Client: The target is an ABM domain-containing protein: MSFGAETPFILLARLQVKPDKVQEYLLLAAKTDKAVEDSEPGMIHHTFDQDSEDPLCFVWSEVYKNDEAFLAHLANPPVEEYLQGHAELGDNFTVEVYGTVGDKCKTAMEETGLPLKIFESKLGYSRV

The starting binder is: LSEEEEEIIHESIKEANQLLWFVGKILGDVKDLGLEDEETQQIIRDLEEIIEDLRIIIAILKAQ

Structure prediction before any mutation:
């Protein structure tokens, strides 16, 4: 399989919620998830997952169809609104990427200024 | 733009966003203190202004 800008990748956005803010954060996350579901057909998996051992630790588990799906996500106004809410309610936001992305997408990821780690595909396949 | 100018703009956007994240954390931490005195409220307003200025800077750089 050839890996690049037209192939899917996984992104894990890892964060902590501040003490006593979990219910409020879940309301923010639910609003954002609905907006993404309604407006981003290139986001093929989008869940907000809680660590079973640490109730304040969460991950957005995301599968993007391709690079353009990620660029659309960054440009989507509800996502910017979510990040503003996160600044009030959460902490320690980091990004891991599993897959190969093109230069334009990588530049956009870097420009977010978030801690970023990319694991590039060496082999495998995707059925999405 | 030249390759050098594009790289400077790229790095500037990245660094401005890093500052945004850092200032946003400070603002959140100060708000979490729950202090209502005027000096603390002035600090909060100043941090919010810095955030807005950084957003404007990033928008200008992205328009290049």
């Amino acid at each position: 399989m050839s890996f690049g800008a037209e192939t899917p990748f996984i992104l894990l956005a890892r964060l902590q919620v501040k003490p006593d803010k979990v219910q409020e954060y879940l309301l923010l996350a639910a609003k954002t998830d609905k907006a993404v579901e309604d407006s981003e057909p290139g986001m093929i998996h989008h869940t907000f997952d809680q660590d079973s051992e640490d109730p304040l630790c969460f991950v957005w588990s995301e599968v993007y169809k391709n690079d353009e799906a990620f660029l659309a996500h960054l440009a989507n106004p509800p996502v910017e609104e979510y990040l503003q809410g996160h600044a009030e309610l959460g902490d320690n936001f980091t990004v891991e990427v599993y897959g190969t992305v093109g230069d334009k997408c990588k530049t956009a990821m870097e420009e977010t200024g978030l801690p970023l780690k990319i694991f590039e595909s060496k082999l495998g396949y995707s059925r999405v | 733009l030249s390759e050098e100018e594009e790289e400077i703009i790229h790095e500037s956007i990245k660094e401005a966003n890093q500052l945004l994240w850092f200032v946003g954390k400070i603002l959140g931490d100060v708000k979490d203190l729950g202090l209502e005195d005027e000096e603390t409220q002035q600090i909060i307003r100043d941090l919010e202004e810095i955030i807005e200025d950084l957003r404007i800077i990033i928008a200008i750089l992205k328009a290049q």

Consultant: All structures and binding outcomes here are computed predictions, not measurements.

Client: Does L20→K with G24→A make the starting design a weaker binder?

Consultant: No, a stronger one, as predicted. In the binder's first helix, L20 has no steady target contact, whereas K20 forms a salt bridge with target E80. G24 grazes target A87, and A24 also brushes Q84 and E88. Binder W21 and R55 stop packing against target F93 and Q84, respectively. The new charge pair and alanine's helix preference may both help. This mutant becomes the reference, the design we build on and compare with.

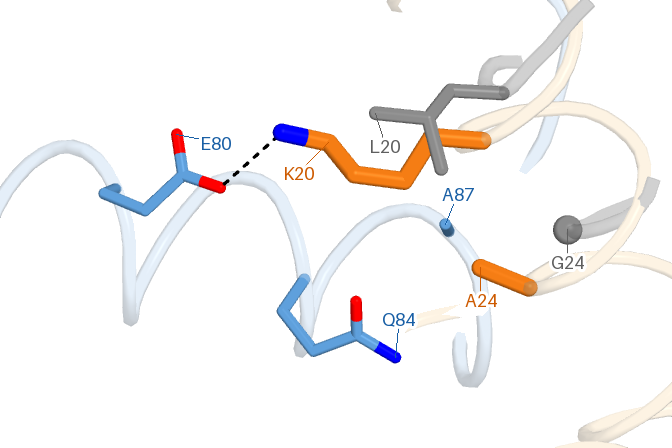
L20→K and G24→A near target E80, Q84 and A87, with old side chains gray, new ones orange and target residues blue. Dashes in these pictures mark polar contacts in a single prediction; some don't hold up in repeat predictions, and the text doesn't count them.

Client: The K14→E mutant and the reference bind about equally. True or false?

Consultant: False; it is predicted to bind far worse. K14, in the first helix, lightly touches target E110, E111 and G113, while the mutant cannot be placed reliably. Repulsion from the two target glutamates is a plausible cause.

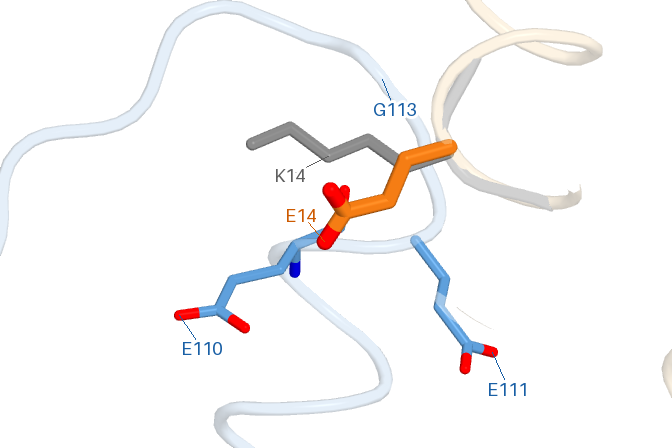
K14→E laid onto the reference pose, beside target E110, E111 and G113.

Client: Is E6→R harmful or helpful to the complex?

Consultant: Neither; it is modelled as roughly neutral. Neither side chain at this first-helix position keeps a target contact, which probably explains why reversing the charge matters little. The reference keeps E6.

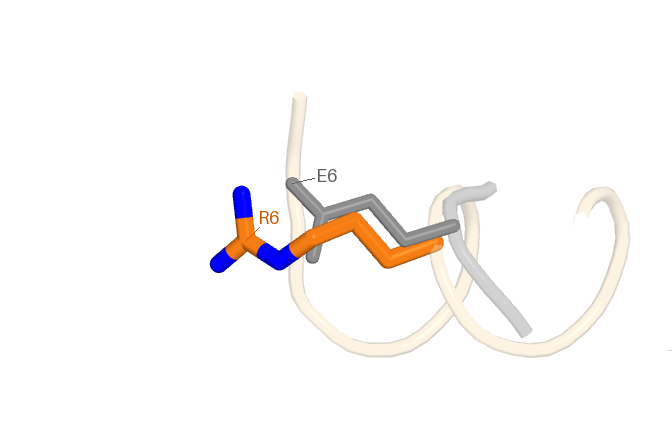
E6→R, with no target residue close enough to draw.

Client: Is R55→K deleterious to binding?

Consultant: No, it is predicted to be neutral. In the second helix, R55's salt bridge with target E80 gives way to a hydrogen bond from K55 to target Q84. One polar contact may compensate for the other. R55 stays.

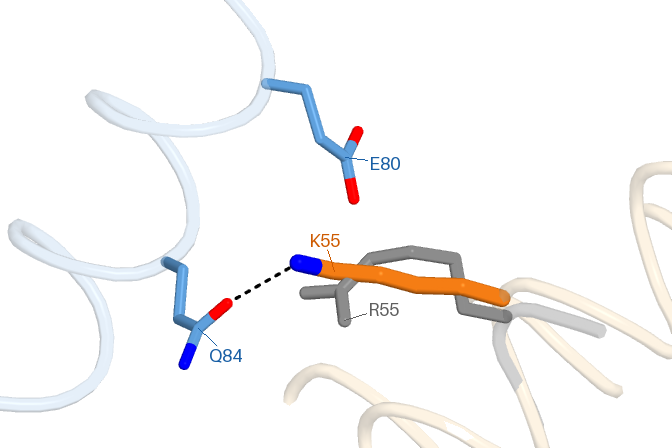
R55→K near target E80 and Q84.

Client: Would K14→M with K25→R tighten or loosen the grip on the target?

Consultant: Loosen it, by prediction. M14 rests against target E110 but lacks lysine's charge. Further along the first helix, K25's salt bridge with target D91 becomes a glancing contact of R25 with A87 and D91. Either substitution could be responsible.

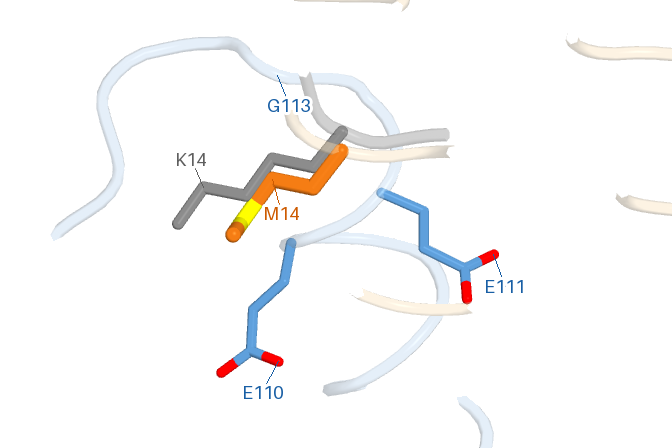
K14→M near target E110, E111 and G113.

Client: Does K14→R with K31→H make this a weaker binder?

Consultant: Yes, weaker in the predictions. R14 stays positive and lies against target E110 and E111. However, first-helix K31 has a salt bridge with target E88, which the shorter, mostly uncharged H31 only brushes. That loss may be the cost, though the pair does not isolate it.

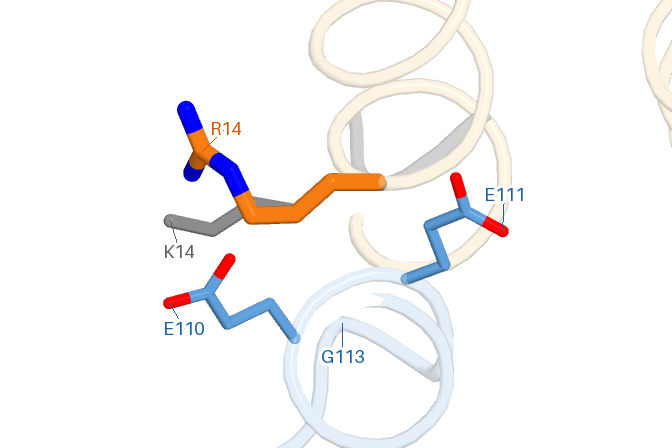
K14→R near target E110, E111 and G113.

Client: The W21→L mutant binds about as well as the reference. True or false?

Consultant: False; its computed binding is worse. W21, in the first helix, packs against target L83 and L114 and hydrogen-bonds to the T112 backbone. Leucine retains only L114, although binder R55 gains packing with target E80. The site seems to favor tryptophan's broad ring and hydrogen-bond donor.

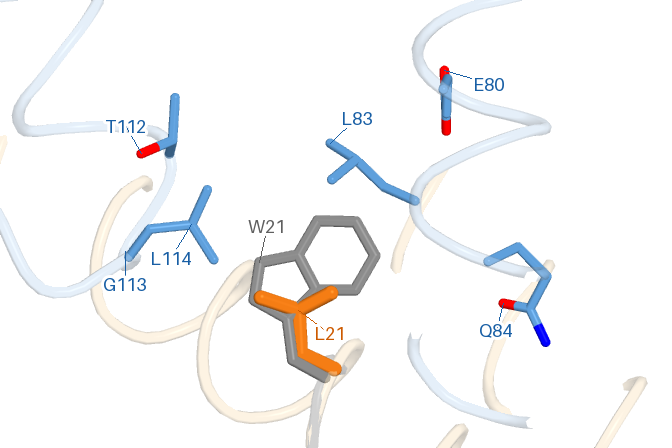
W21→L among target residues including L83, T112 and L114.

Client: Is N17→R with K31→R harmful or helpful?

Consultant: Very harmful, by prediction. In the reference, first-helix N17 hydrogen-bonds to the target's E111 backbone and sits against T112, while binder K31 pairs with target E88. The mutant has no dependable placement, so its contacts cannot be read. Arginine may be too long to replace N17, but K31→R could also contribute.

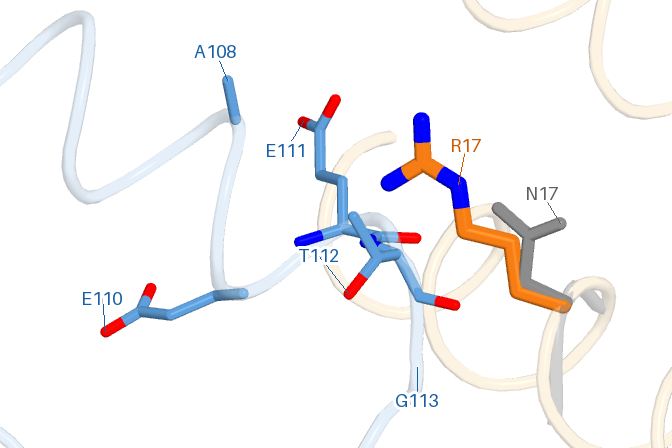
N17→R laid onto the reference pose, near target E110, E111 and T112.

Client: Is K14→Y deleterious to binding?

Consultant: Yes, it is predicted to be strongly deleterious. Tyrosine leans on target G113 but gives up lysine's light contacts with E110 and E111. A bulky, neutral ring may suit this acidic patch poorly.

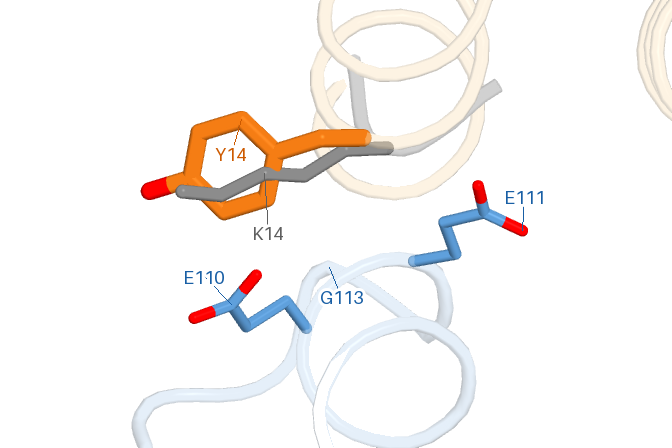
K14→Y near target E110, E111 and G113.

Client: Would K14→H tighten or loosen the grip?

Consultant: Loosen it greatly, as modelled. Histidine trades lysine's light contacts for a hydrogen bond to the target's E110 backbone, and binder R55 loses its salt bridge with target E80. The new bond apparently cannot offset that loss and the reduced positive charge.

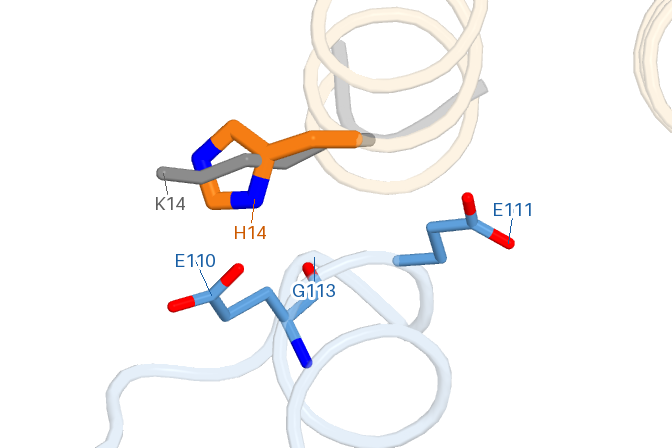
K14→H near target E110, E111 and G113.

Client: Does I44→K make this a weaker binder?

Consultant: No, it is predicted to be a stronger one. Neither I44 nor K44, in the second helix, holds a steady target contact, and binder W21 even loses its packing with target L114. The contacts do not explain the gain. This mutant becomes the reference, carrying K44 along with K20 and A24.

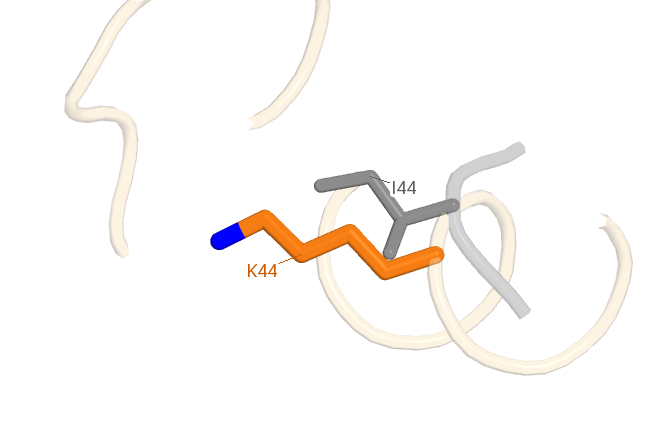
I44→K, with no target residue close enough to draw.

Client: Added to this new reference, K14→H leaves binding about equal. True or false?

Consultant: False; predicted binding is again far worse. In place of lysine's light touches, H14 bonds to the target's E110 backbone and packs against G113. Binder W21 regains target L114 and binder K31 gains packing with target E88, but binder L27 and I51 lose target E88 and Q84, respectively. Histidine thus fares badly in both backgrounds.

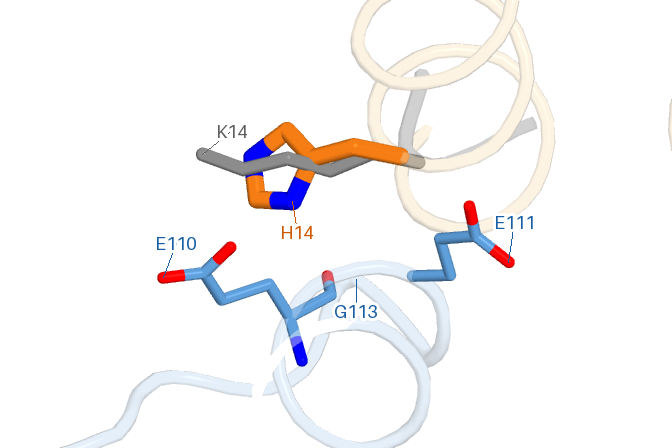
K14→H in the K44 background, near target E110, E111 and G113.

Client: Is Q18→Y with K25→R harmful or helpful?

Consultant: Harmful, the predictions say. First-helix Q18 packs against target G113, which Y18 only skims, while R25 preserves the salt bridge with target D91. Binder K14 and W21 gain packing with target E110 and L114, but binder L27 and I51 lose theirs. Both mutants containing R25 fare worse, yet neither tests it alone.

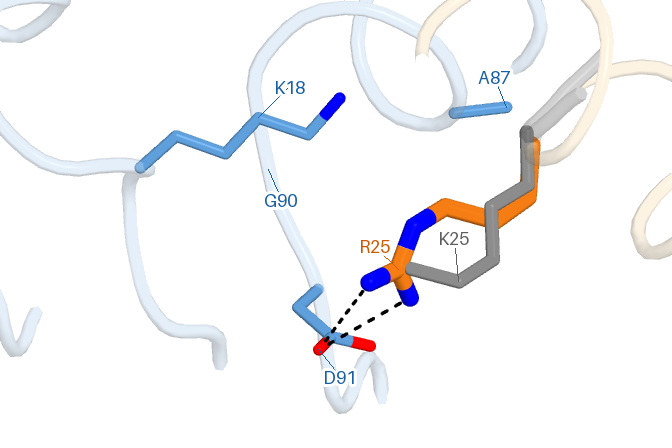
K25→R near target K18, A87, G90 and D91.

Client: Is K25→Q with I51→N deleterious?

Consultant: Yes, deleterious to computed binding. Q25 exchanges the salt bridge with target D91 for hydrogen bonds to the target backbone at A87 and G90. In the second helix, I51 packs against target Q84, whereas N51 has no lasting contact. Binder R55 also loses target E80 and Q84, and binder L27 loses target E88, though W21 regains target L114. Either substitution may drive the decline.

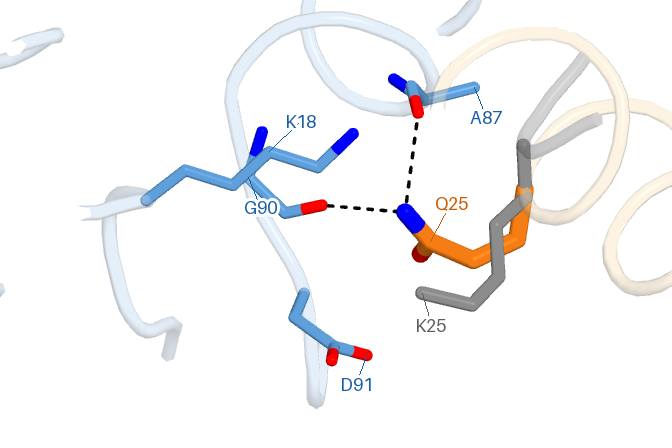
K25→Q near target K18, A87, G90 and D91.

Client: Would W21→L with R55→K tighten or loosen the grip?

Consultant: It is expected to loosen it. L21 keeps contact with target L83 but cannot bond to the T112 backbone. K55 keeps the hydrogen bond to target Q84 but not the salt bridge with E80. Binder Q18 gains a bond to the target's G113 backbone. The earlier single substitutions suggest that losing tryptophan is the main cost.

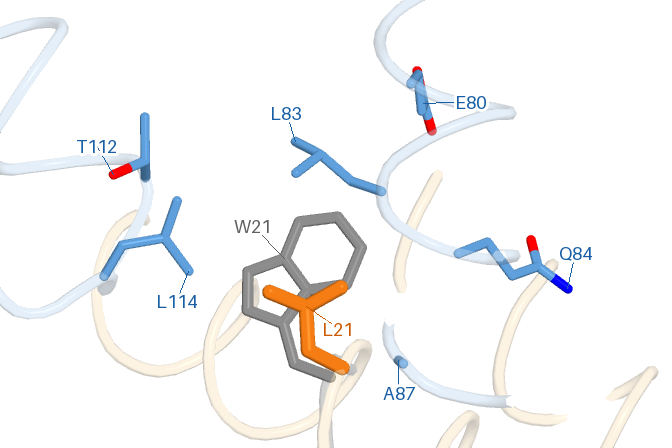
W21→L among target residues including L83, T112 and L114.

Client: Does K20→M with K31→E make this a weaker binder?

Consultant: Yes, far weaker by prediction. The salt bridges with target E80 and E88 both disappear: M20 has no steady contact, and E31 puts a negative charge beside E88. Binder D29 and D32 lose salt bridges with target K18 and K21, and binder L27 loses target E88, while W21 regains target L114. Disrupted charge pairing is the likely reason, with each substitution's share unknown.

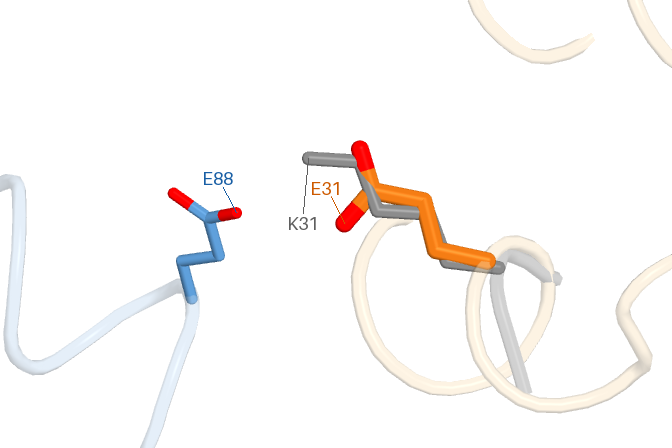
K31→E beside target E88, with the reference binder laid onto the mutant's pose.

Client: The A24→R mutant and the reference bind about equally. True or false?

Consultant: False; it is modelled to bind far worse. A24 just grazes target Q84, A87 and E88, whereas R24 forms a salt bridge with target E80 and packs against L83, Q84 and A87. Binder W21 gains target H86, A87 and F93 but loses its bond to T112, and binder L27 and D32 lose target E88 and K21. The large side chain may shift the helix, so that added contacts come at the expense of more useful ones.

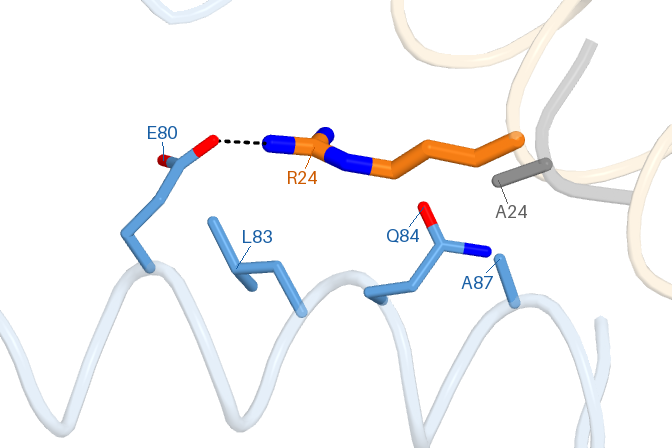
A24→R near target E80, L83, Q84 and A87.

Client: Which design is best overall?

Consultant: The one carrying L20→K, G24→A and I44→K. It is predicted to bind far better than the start, with a confidently modelled interface. Its sequence is: LSEEEEEIIHESIKEANQLKWFVAKILGDVKDLGLEDEETQQIKRDLEEIIEDLRIIIAILKAQ

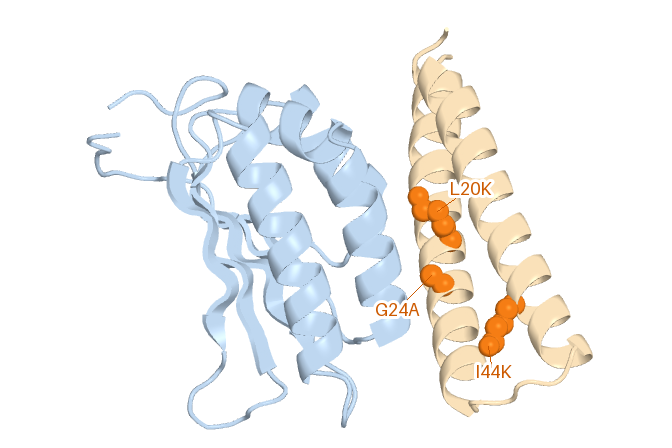
The final complex, with the target pale blue, the binder pale orange and the side chains from L20→K, G24→A and I44→K as orange spheres.

Client: What does this target want from a binder?

Consultant: The predictions favor matched charges along the first helix: lysines at 20, 25 and 31 facing target E80, D91 and E88, and aspartates at 29 and 32 facing target K18, with D32 also reaching target K21. They favor tryptophan at 21, against target L83 and bonded to the T112 backbone, and a small residue at 24. Binder H10, I13, N17 and Q18 cover the target's T107 to G113 stretch through packing and hydrogen bonds, and lysine is the preferred residue tried at 14, despite its light contacts.

On the second helix, hydrophobic I51 meets target Q84, position 55 accepts arginine or lysine, and K44 is favored without an evident contact. The predictions argue against acidic residues facing the target's glutamates, rings at 14, leucine at 21 and a bulky arginine at 24, even when a substitution adds contacts.